The target was an autophagy-related protein from Petrosaviidae: MAKSSFKLEHPLERRQAEAARIREKYPDRIPVIVEKAERSDIPDIDKKKYLVPADLTVGQFVYVVRKRIKLSAEKAIFIFVKNSLPPTAAMMSAIYEENKDEDGFLYMTYSGENTFGSV

The starting antibody Fv, numbered sequentially along each chain, was: VH: EVQLVESGAEVKKPGSSVKVSCKASGDTFRNYEISWVRQAPGQGLEWMGGIDIKYGIINYAQKFQGRVTITADESTSTAYMELSSLRSEDTAVYYCARGYQHEEYYIIGDLYLDVWGQGTTVTVSS VL: QSALTQPASVSGSLGQSVTISCTGSSSDVGRGYPQSWYQQHPGKAPNLMIYDTDRYEGVSNRFSGSKSGNTASLTISGLQAEDEADYYCSSVYNLDNYVFGGGTKLTVL

Predicted starting complex, target first:
């Protein structure tokens, strides 16, 4: 839980101010922080901060993440919110409203393994 | 000021390849996203593909997949587009254009081509 | 067979307003959102006019963009002779494909 490098590197007040500012400028977008799961051998992601259209599905967002880490089509990726796999057909706006952090960001973790936190 | 200068006009035979260069000046080239857009005589604009130079991420339009190769050379601030197996219908003006990039965020679904090269005329004839 | 549909031509008289539409297919649900508008005069490279619904730097306030559902609109008010040009909408399609509409020739009468 305390392994989010974005949360470790930035105090809450600054994270809150950034999220508020970015939401004001891009009101139709969801601010998402994407980080690699601890101990996963999947490639690192190039950018950790995303502005996501509200009506994008989770499955479509997974496609974007695969592309940014250059993951070959035959390799699996799993993207978690609060240690759970969200439904791929769910809208990112629904995921955001249910799971946003107190700072205003949605935090997601990607892994090559289907299990989070227990392995 | 940011400018994109393309290589000169080319006359090519069917079946050959053409490689168009796009030299950037002004800002840090490594931060650019460069797209290639062509326009056949009397026709509309057609996006061919693009490259995010810093991360080396390349996207190709489905129509050109397998015939187009997009590369960049940071040491010369130059992007390249190579189109192979040329046909007469590939006769067009080929533009390079810079895409807007937010400094910190990847903004999904946004590609705004704000600086354009002058265009390179490629003529394919026997 | 662009995924974005524009009328082939529109016309308007000096001082009037015209609206150019750009419609993506909802059945091709990679969310083909019209994202920008370009103006192209003959023999010249295109110029970015509108990104999303905002005017690009230096673009006259006679140009405005809007969107509703899968349709974007470019409205040009107070038509001037120099507005006579081709206009293209564009969007990201299927998250990693960028497409242009077929273009609209604006004639100023």
């Amino acid at each position: 839980m305390a392994k989010s490098s974005f949360k470790l590197e930035h105090p809450l007040e600054r994270r809150q101010a950034e999220a508020a500012r970015i939401r004001e400028k891009y009101p139709d977008r969801i601010p998402v922080i994407v980080e690699k799961a601890e101990r996963s051998d999947i490639p690192d992601i190039d950018k950790k901060k995303y502005l996501v259209p509200a009506d994008l599905t989770v499955g479509q967002f997974v496609y974007v993440v695969r592309k940014r880490i250059k993951l070959s089509a035959e390799k699996a990726i799993f993207i978690f919110v609060k240690n759970s796999l969200p439904p791929t057909a769910a809208m990112m706006s629904a995921i955001y409203e249910e799971n946003k952090d107190e700072d205003g960001f949605l935090y997601m973790t990607y892994s090559g393994e289907n299990t989070f936190g227990s392995v | 000021e940011v400018q994109l200068v393309e290589s000169g006009a080319e006359v090519k035979k069917p079946g050959s390849s053409v490689k168009v260069s796009c030299k950037a000046s002004g800002d840090t080239f490594r931060n650019y996203e460069i797209s290639w857009v062509r326009q056949a005589p009397g026709q509309g604009l057609e996006w061919m593909g693009g490259i995010d130079i810093k991360y080396g991420i390349i996207n190709y339009a489905q129509k050109f997949q397998g015939r187009v190769t997009i590369t960049a050379d940071e040491s010369t601030s130059t992007a390249y587009m190579e189109l192979s197996s040329l046909r007469s219908e590939d006769t067009a003006v080929y533009y390079c254009a810079r895409g807007y990039q937010h400094e910190e965020y990847y903004i999904i679904g946004d590609l705004y081509l704000d600086v354009w090269g002058q265009g390179t005329t490629v003529t394919v004839s026997s | 067979q662009s995924a974005l549909t524009q009328p082939a031509s529109v016309s308007g008289s000096l001082g009037q307003s015209v609206t150019i539409s750009c419609t993506g297919s909802s059945s091709d649900v990679g969310r083909g959102y019209p994202q920008s508008w370009y103006q192209q005069h003959p023999g010249k490279a295109p110029n970015l006019m509108i990104y999303d619904t905002d005017r690009y730097e230096g673009v006259s306030n006679r140009f405005s963009g809007s969107k509703s559902g899968n349709t974007a609109s470019l409205t040009i008010s107070g038509l001037q002779a120099e507005d006579e040009a081709d206009y293209y909408c564009s969007s990201v399609y299927n998250l990693d494909n960028y497409v242009f509409g077929g273009g609209t020739k604006l004639t100023v009468l």

All structures and binding changes described here were computational predictions rather than experimental observations.

## VH Tyr55Ser and Tyr106Val

Judged against the starting design, the first reference, the VH Tyr55Ser/Tyr106Val mutant's predicted hold was neither firmer nor looser. In CDR-H2, serine gave up the ring's contacts with target Asp46 and Lys47. In CDR-H3, valine lost target Val64 and Arg68 but kept Tyr50 and gained Lys47. Backbone hydrogen bonds survived at both positions, which may explain the tolerance. The reference was unchanged.

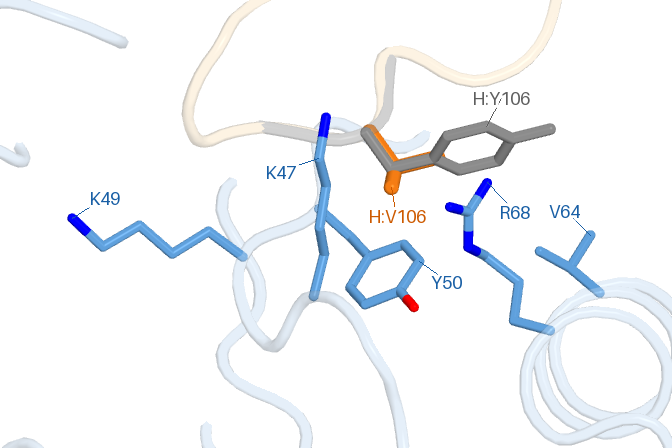
VH Tyr106Val, with the old side chain in gray, the new in orange, and target Lys47, Lys49, Tyr50, Val64 and Arg68 in blue. Only one of the repeated predictions is pictured each time, with dashes for its possible hydrogen bonds; only those that persist from model to model count as bonds in the text.

## VH Glu104Asp

VH Glu104Asp seemed binding-neutral in the model and was not adopted. The shorter CDR-H3 side chain lost a salt bridge to target Lys49 but also withdrew from the like-charged Glu18, so lost attraction and relieved repulsion may have cancelled.

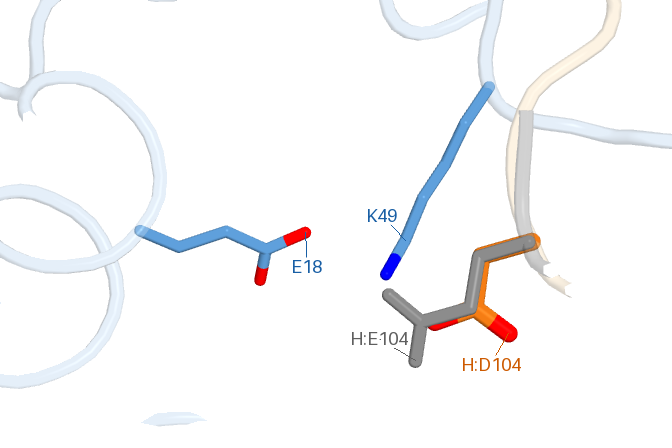
VH Glu104Asp beside target Glu18 and Lys49.

## VH Glu104Asp and VL Pro34Tyr

When VH Glu104Asp and VL Pro34Tyr were applied together, predicted binding strengthened. The CDR-L1 proline had made no lasting contact, whereas tyrosine lay against target Tyr26 and Arg29. Since the aspartate alone had been neutral, this added aromatic surface probably supplied the gain, despite a lost salt bridge between VL Asp96 and target Lys67. This mutant became the reference.

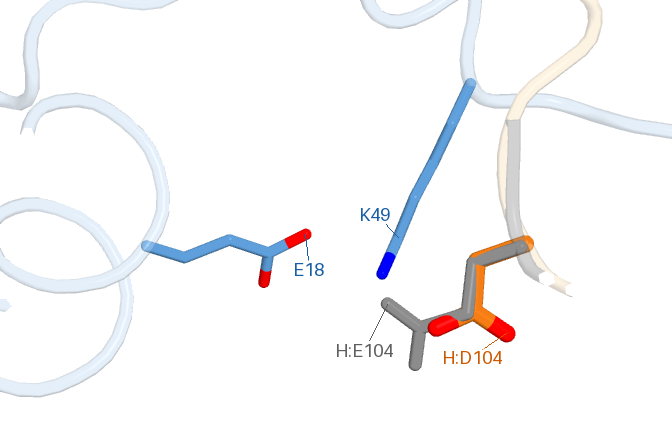
VH Glu104Asp with target Glu18 and Lys49.

## VH Ile58Val and VL Leu95Tyr

With VH Ile58Val and VL Leu95Tyr, the antibody was expected to bind worse. Either residue at VH position 58 only grazed target Lys67. In CDR-L3, tyrosine kept leucine's contacts with target Leu56 and Gln60 but lost Tyr63 and Val64, while VL Asp96 lost its hydrogen bond to target Tyr63. The ring may have fitted poorly against this helix, although its effect was not isolated. Neither substitution was kept.

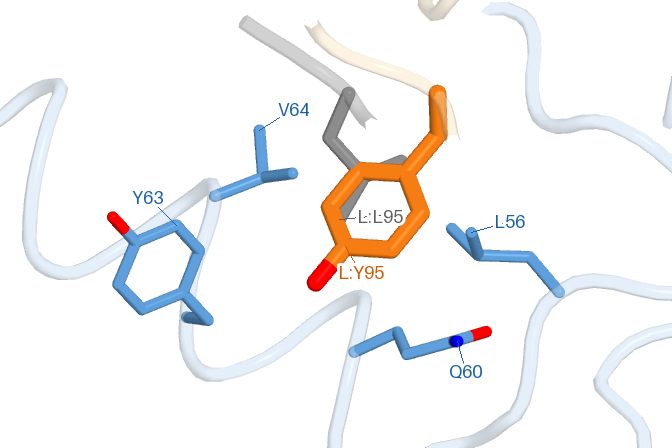
VL Leu95Tyr with target Leu56, Gln60, Tyr63 and Val64.

## VH Asp52Glu

For VH Asp52Glu, the computed consequence was improved binding. Both acids formed a salt bridge from CDR-H2 to target Arg68, and VH Tyr55 regained a contact with target Lys47 that had lapsed earlier. Glutamate's extra methylene plausibly let the charges pair with less strain. The substitution entered the reference.

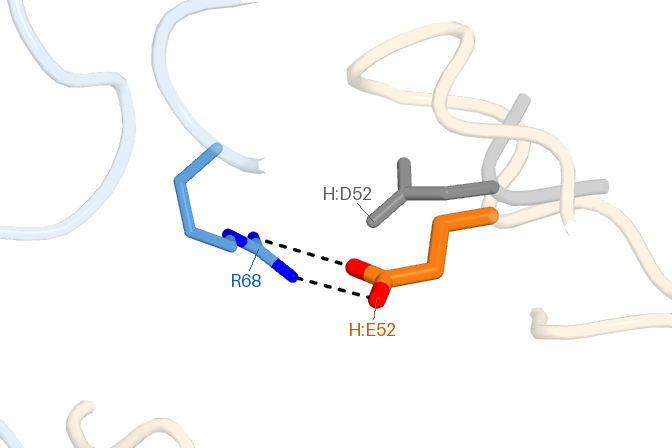
VH Asp52Glu beside target Arg68.

## VH Gln101Leu and Tyr106Val

Relative to the reference, the VH Gln101Leu/Tyr106Val mutant had a firmer predicted hold, and both CDR-H3 substitutions were carried forward. Glutamine had brushed target Lys47, whereas leucine made no persistent contact. Valine again exchanged target Val64 and Arg68 for Lys47 while preserving the backbone pairing with Lys49 and Leu51. Elsewhere, VH Ile57 gained contact with target Lys67. These changes did not clearly explain the improvement, and neither substitution could be credited alone.

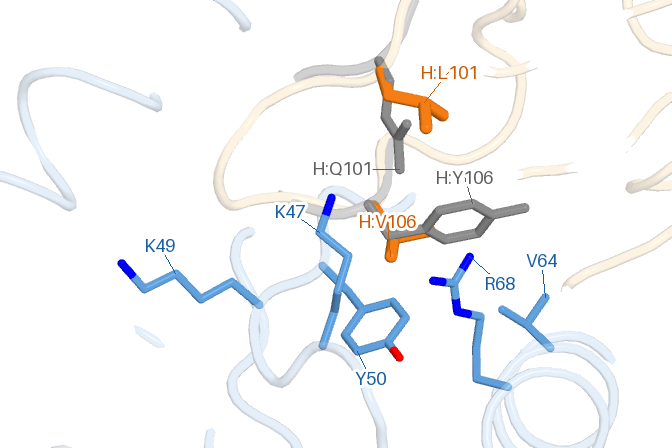
VH Tyr106Val and Gln101Leu with target Lys47, Lys49, Tyr50, Val64 and Arg68.

## VH Glu52Asp and VL Asp96Val

Combining VH Glu52Asp with VL Asp96Val appeared to hurt modelled binding severely. The CDR-L3 aspartate had hydrogen-bonded to target Tyr63 and paired with Lys67, and the nonpolar valine could do neither. The VH reversion kept its bridge to target Arg68 but undid an earlier gain, so both substitutions probably contributed. The reference stood.

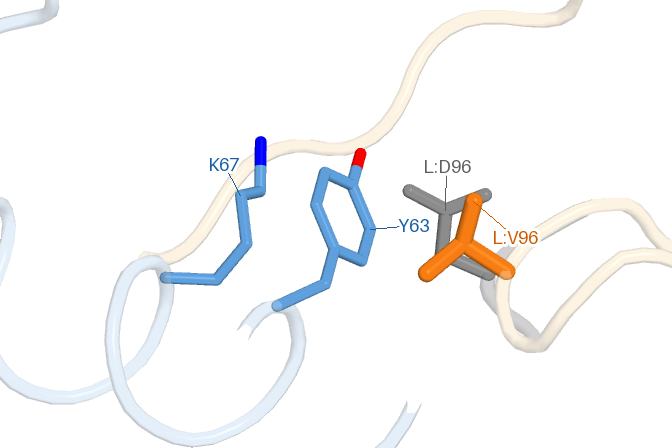
VL Asp96Val beside target Tyr63 and Lys67.

## VH Asp104Tyr and VL Leu95Asn

When VH Asp104Tyr and VL Leu95Asn were introduced, predicted binding weakened greatly. The aspartate had been peripheral, but the new tyrosine hydrogen-bonded to target Glu18 and lodged among Ile22, Lys49, Tyr50, Leu51 and Phe105. This was the site used by VH Tyr105, which lost its own bond to target Glu18, suggesting competition that shifted the loop. Meanwhile, the polar asparagine abandoned leucine's contacts with target Gln60 and Tyr63. Either change could have been costly, and both were discarded.

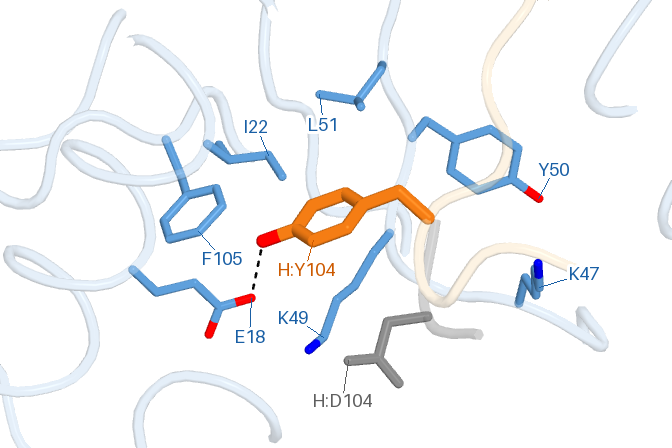
VH Asp104Tyr with target Glu18, Ile22, Lys49, Tyr50, Leu51 and Phe105.

## VH Glu52Trp and VL Leu95Val

With VH Glu52Trp and VL Leu95Val in place, the antibody was predicted to bind far worse. Uncharged tryptophan could not maintain the salt bridge to target Arg68, and the shorter valine reached target Gln60 but no longer Tyr63. These losses apparently outweighed new contacts elsewhere, including one between VH Tyr55 and target Arg68. The reference was retained.

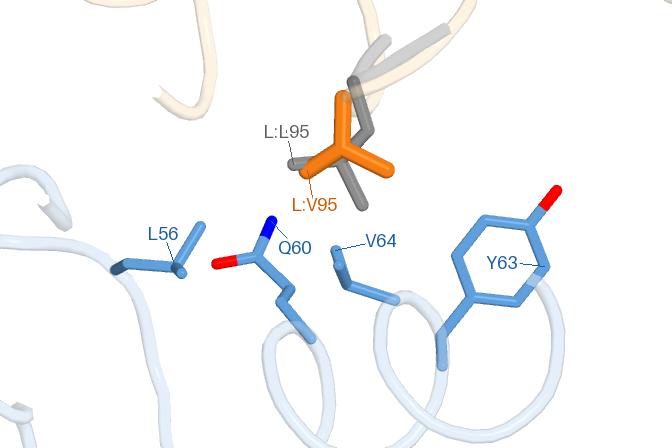
VL Leu95Val with target Leu56, Gln60, Tyr63 and Val64.

## VH Ile57Leu

In the case of VH Ile57Leu, computed binding held about level. The CDR-H2 isoleucine had rested against target Lys67, Arg68 and Lys70, which leucine only skimmed. That packing may have mattered little, or been offset by a new contact between VL Leu95 and target Val64. Isoleucine stayed in the reference.

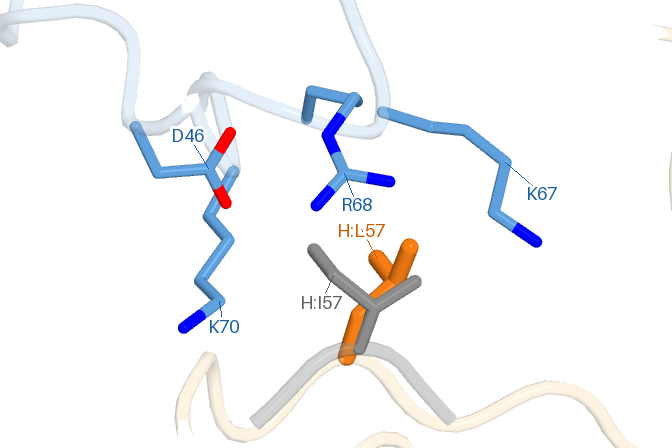
VH Ile57Leu with target Asp46, Lys67, Arg68 and Lys70.

## VL Arg31Gln and Tyr33Asn

Compared with the reference, the VL Arg31Gln/Tyr33Asn mutant's modelled grip was about the same. Glutamine forfeited arginine's salt bridge to target Asp55, and both CDR-L1 positions loosened from target Pro53. VL Tyr34 gained contact with target Asp28, which may have compensated; alternatively, the bridge may have contributed little. Neither substitution was adopted.

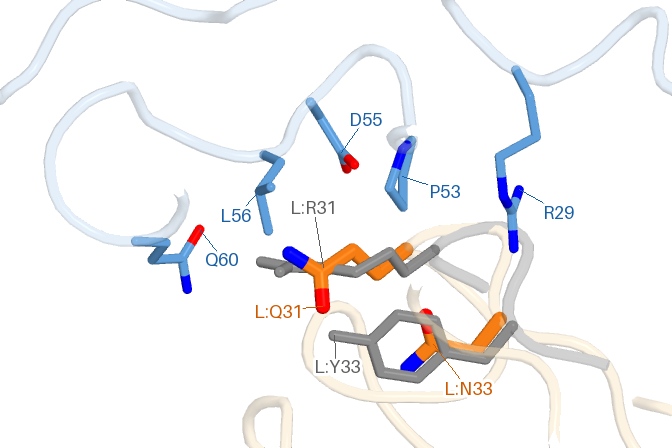
VL Arg31Gln and Tyr33Asn with target Arg29, Pro53, Asp55, Leu56 and Gln60.

## VH Tyr55Ser and Asp104Tyr

Together, VH Tyr55Ser and Asp104Tyr seemed highly damaging to predicted binding and were set aside. Serine again lost target Asp46 and Lys47. VH Tyr104 again entered its neighbour's site, and VH Tyr105 lost target Glu18 and Ile22. VH Glu52 and Glu103 also approached like charges, target Asp46 and Glu18 respectively. The recurring displacement pointed to VH Tyr104, although it was never tested alone.

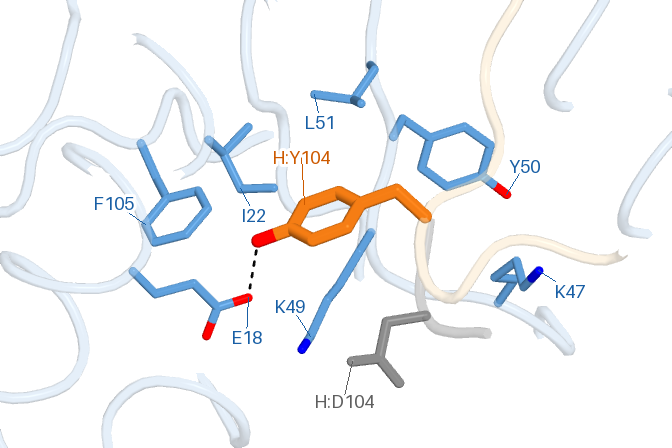
VH Asp104Tyr among target Glu18, Ile22, Lys49, Tyr50, Leu51 and Phe105.

## VH His102Trp and VL Leu95Tyr

When VH His102Trp and VL Leu95Tyr were combined, computed binding fell sharply. In CDR-H3, histidine's backbone hydrogen bond to target Lys47 gave way to tryptophan contacts with target Lys25 and Tyr26. VH Tyr105 also lost its backbone bond to target Lys47, suggesting a rearranged loop. The VL tyrosine kept target Gln60 and Tyr63 and added Leu56, so its contacts did not explain the decline. Neither substitution was carried forward.

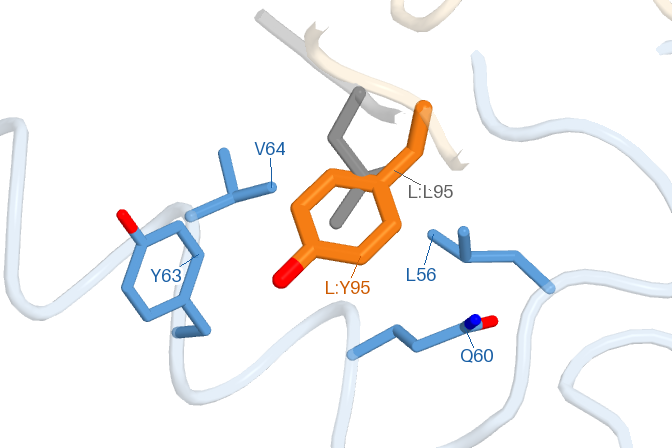
VL Leu95Tyr beside target Leu56, Gln60, Tyr63 and Val64.

## VH Ile107Trp and VL Gly32Asp

Given VH Ile107Trp and VL Gly32Asp, the antibody was expected to bind much less well. In CDR-H3, tryptophan met target Tyr26 and Leu51 just as isoleucine had, while in CDR-L1, aspartate lost glycine's backbone hydrogen bond to target Arg29. Crowding by the indole and a need for glycine's flexibility were both plausible causes, but could not be separated. The reference was kept.

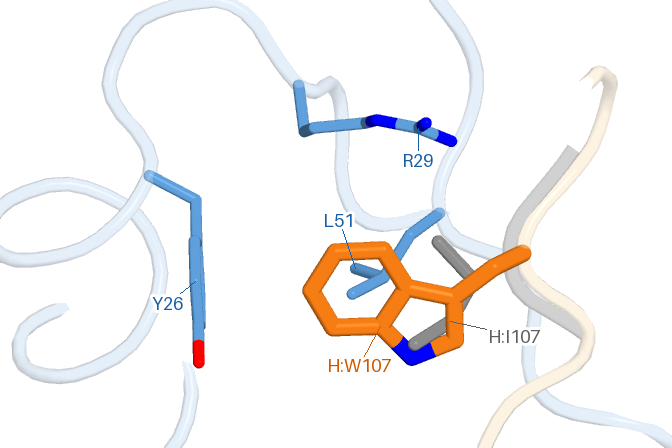
VH Ile107Trp with target Tyr26, Arg29 and Leu51.

## VH Tyr105Gly

For VH Tyr105Gly, the predicted consequence was weaker binding. Removing this CDR-H3 side chain eliminated its hydrogen bond to target Glu18 and its close fit against Ile22, Lys49, Tyr50, Leu51 and Phe105. VH Asp104 formed new salt bridges with target Arg21 and Lys25, but these apparently could not replace a ring in a largely hydrophobic site. The tyrosine was retained.

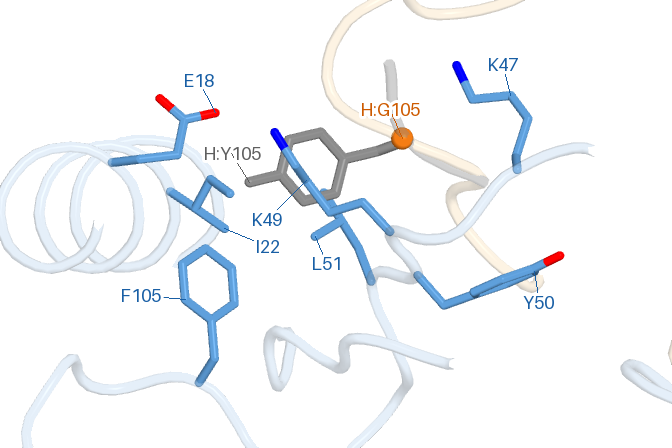
VH Tyr105Gly with target Glu18, Ile22, Lys49, Tyr50, Leu51 and Phe105.

## The final design and the target's preferences

The best design carried VH Asp52Glu, Gln101Leu, Glu104Asp and Tyr106Val together with VL Pro34Tyr. It was predicted to bind far better than the starting design, through a confidently modelled interface.

Its sequence was: VH: EVQLVESGAEVKKPGSSVKVSCKASGDTFRNYEISWVRQAPGQGLEWMGGIEIKYGIINYAQKFQGRVTITADESTSTAYMELSSLRSEDTAVYYCARGYLHEDYVIIGDLYLDVWGQGTTVTVSS VL: QSALTQPASVSGSLGQSVTISCTGSSSDVGRGYYQSWYQQHPGKAPNLMIYDTDRYEGVSNRFSGSKSGNTASLTISGLQAEDEADYYCSSVYNLDNYVFGGGTKLTVL

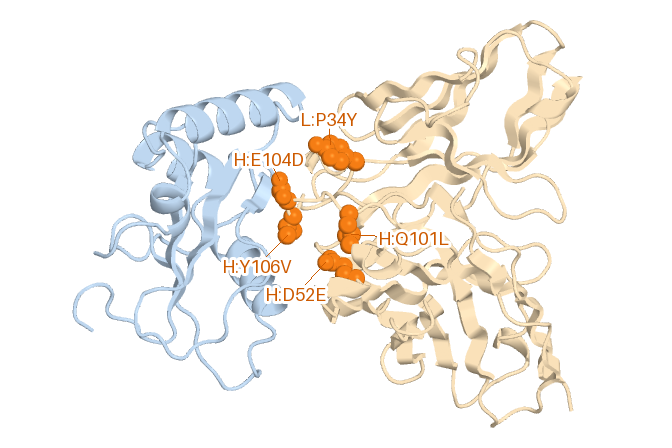
The final complex, with the target in pale blue, the antibody in pale orange, and side chains differing from the start as orange spheres.

The predictions favored a CDR-H3 whose backbone paired with the target strand at Lys49 and Leu51. This loop presented tyrosine at VH position 105 and aliphatic side chains at 107 and 108, while 106 accommodated valine or tyrosine. Around it, the preferred residues were glutamate at VH position 52 facing target Arg68, tyrosine at VL position 34 against target Tyr26 and Arg29, and VL Leu95 and Asp96 along the target helix bearing Tyr63 and Lys67. VH position 57 and VL positions 31 and 33 tolerated the substitutions tried.

The predictions argued against removing the VH Tyr105 ring. On evidence from paired substitutions only, they also disfavored large aromatics at VH positions 52, 102, 104 and 107, and replacement of VL Gly32, Leu95 or Asp96. Overall, they favored adding contacts where the existing backbone pairing, aromatic anchor and acidic partners for the target helix could stay in place.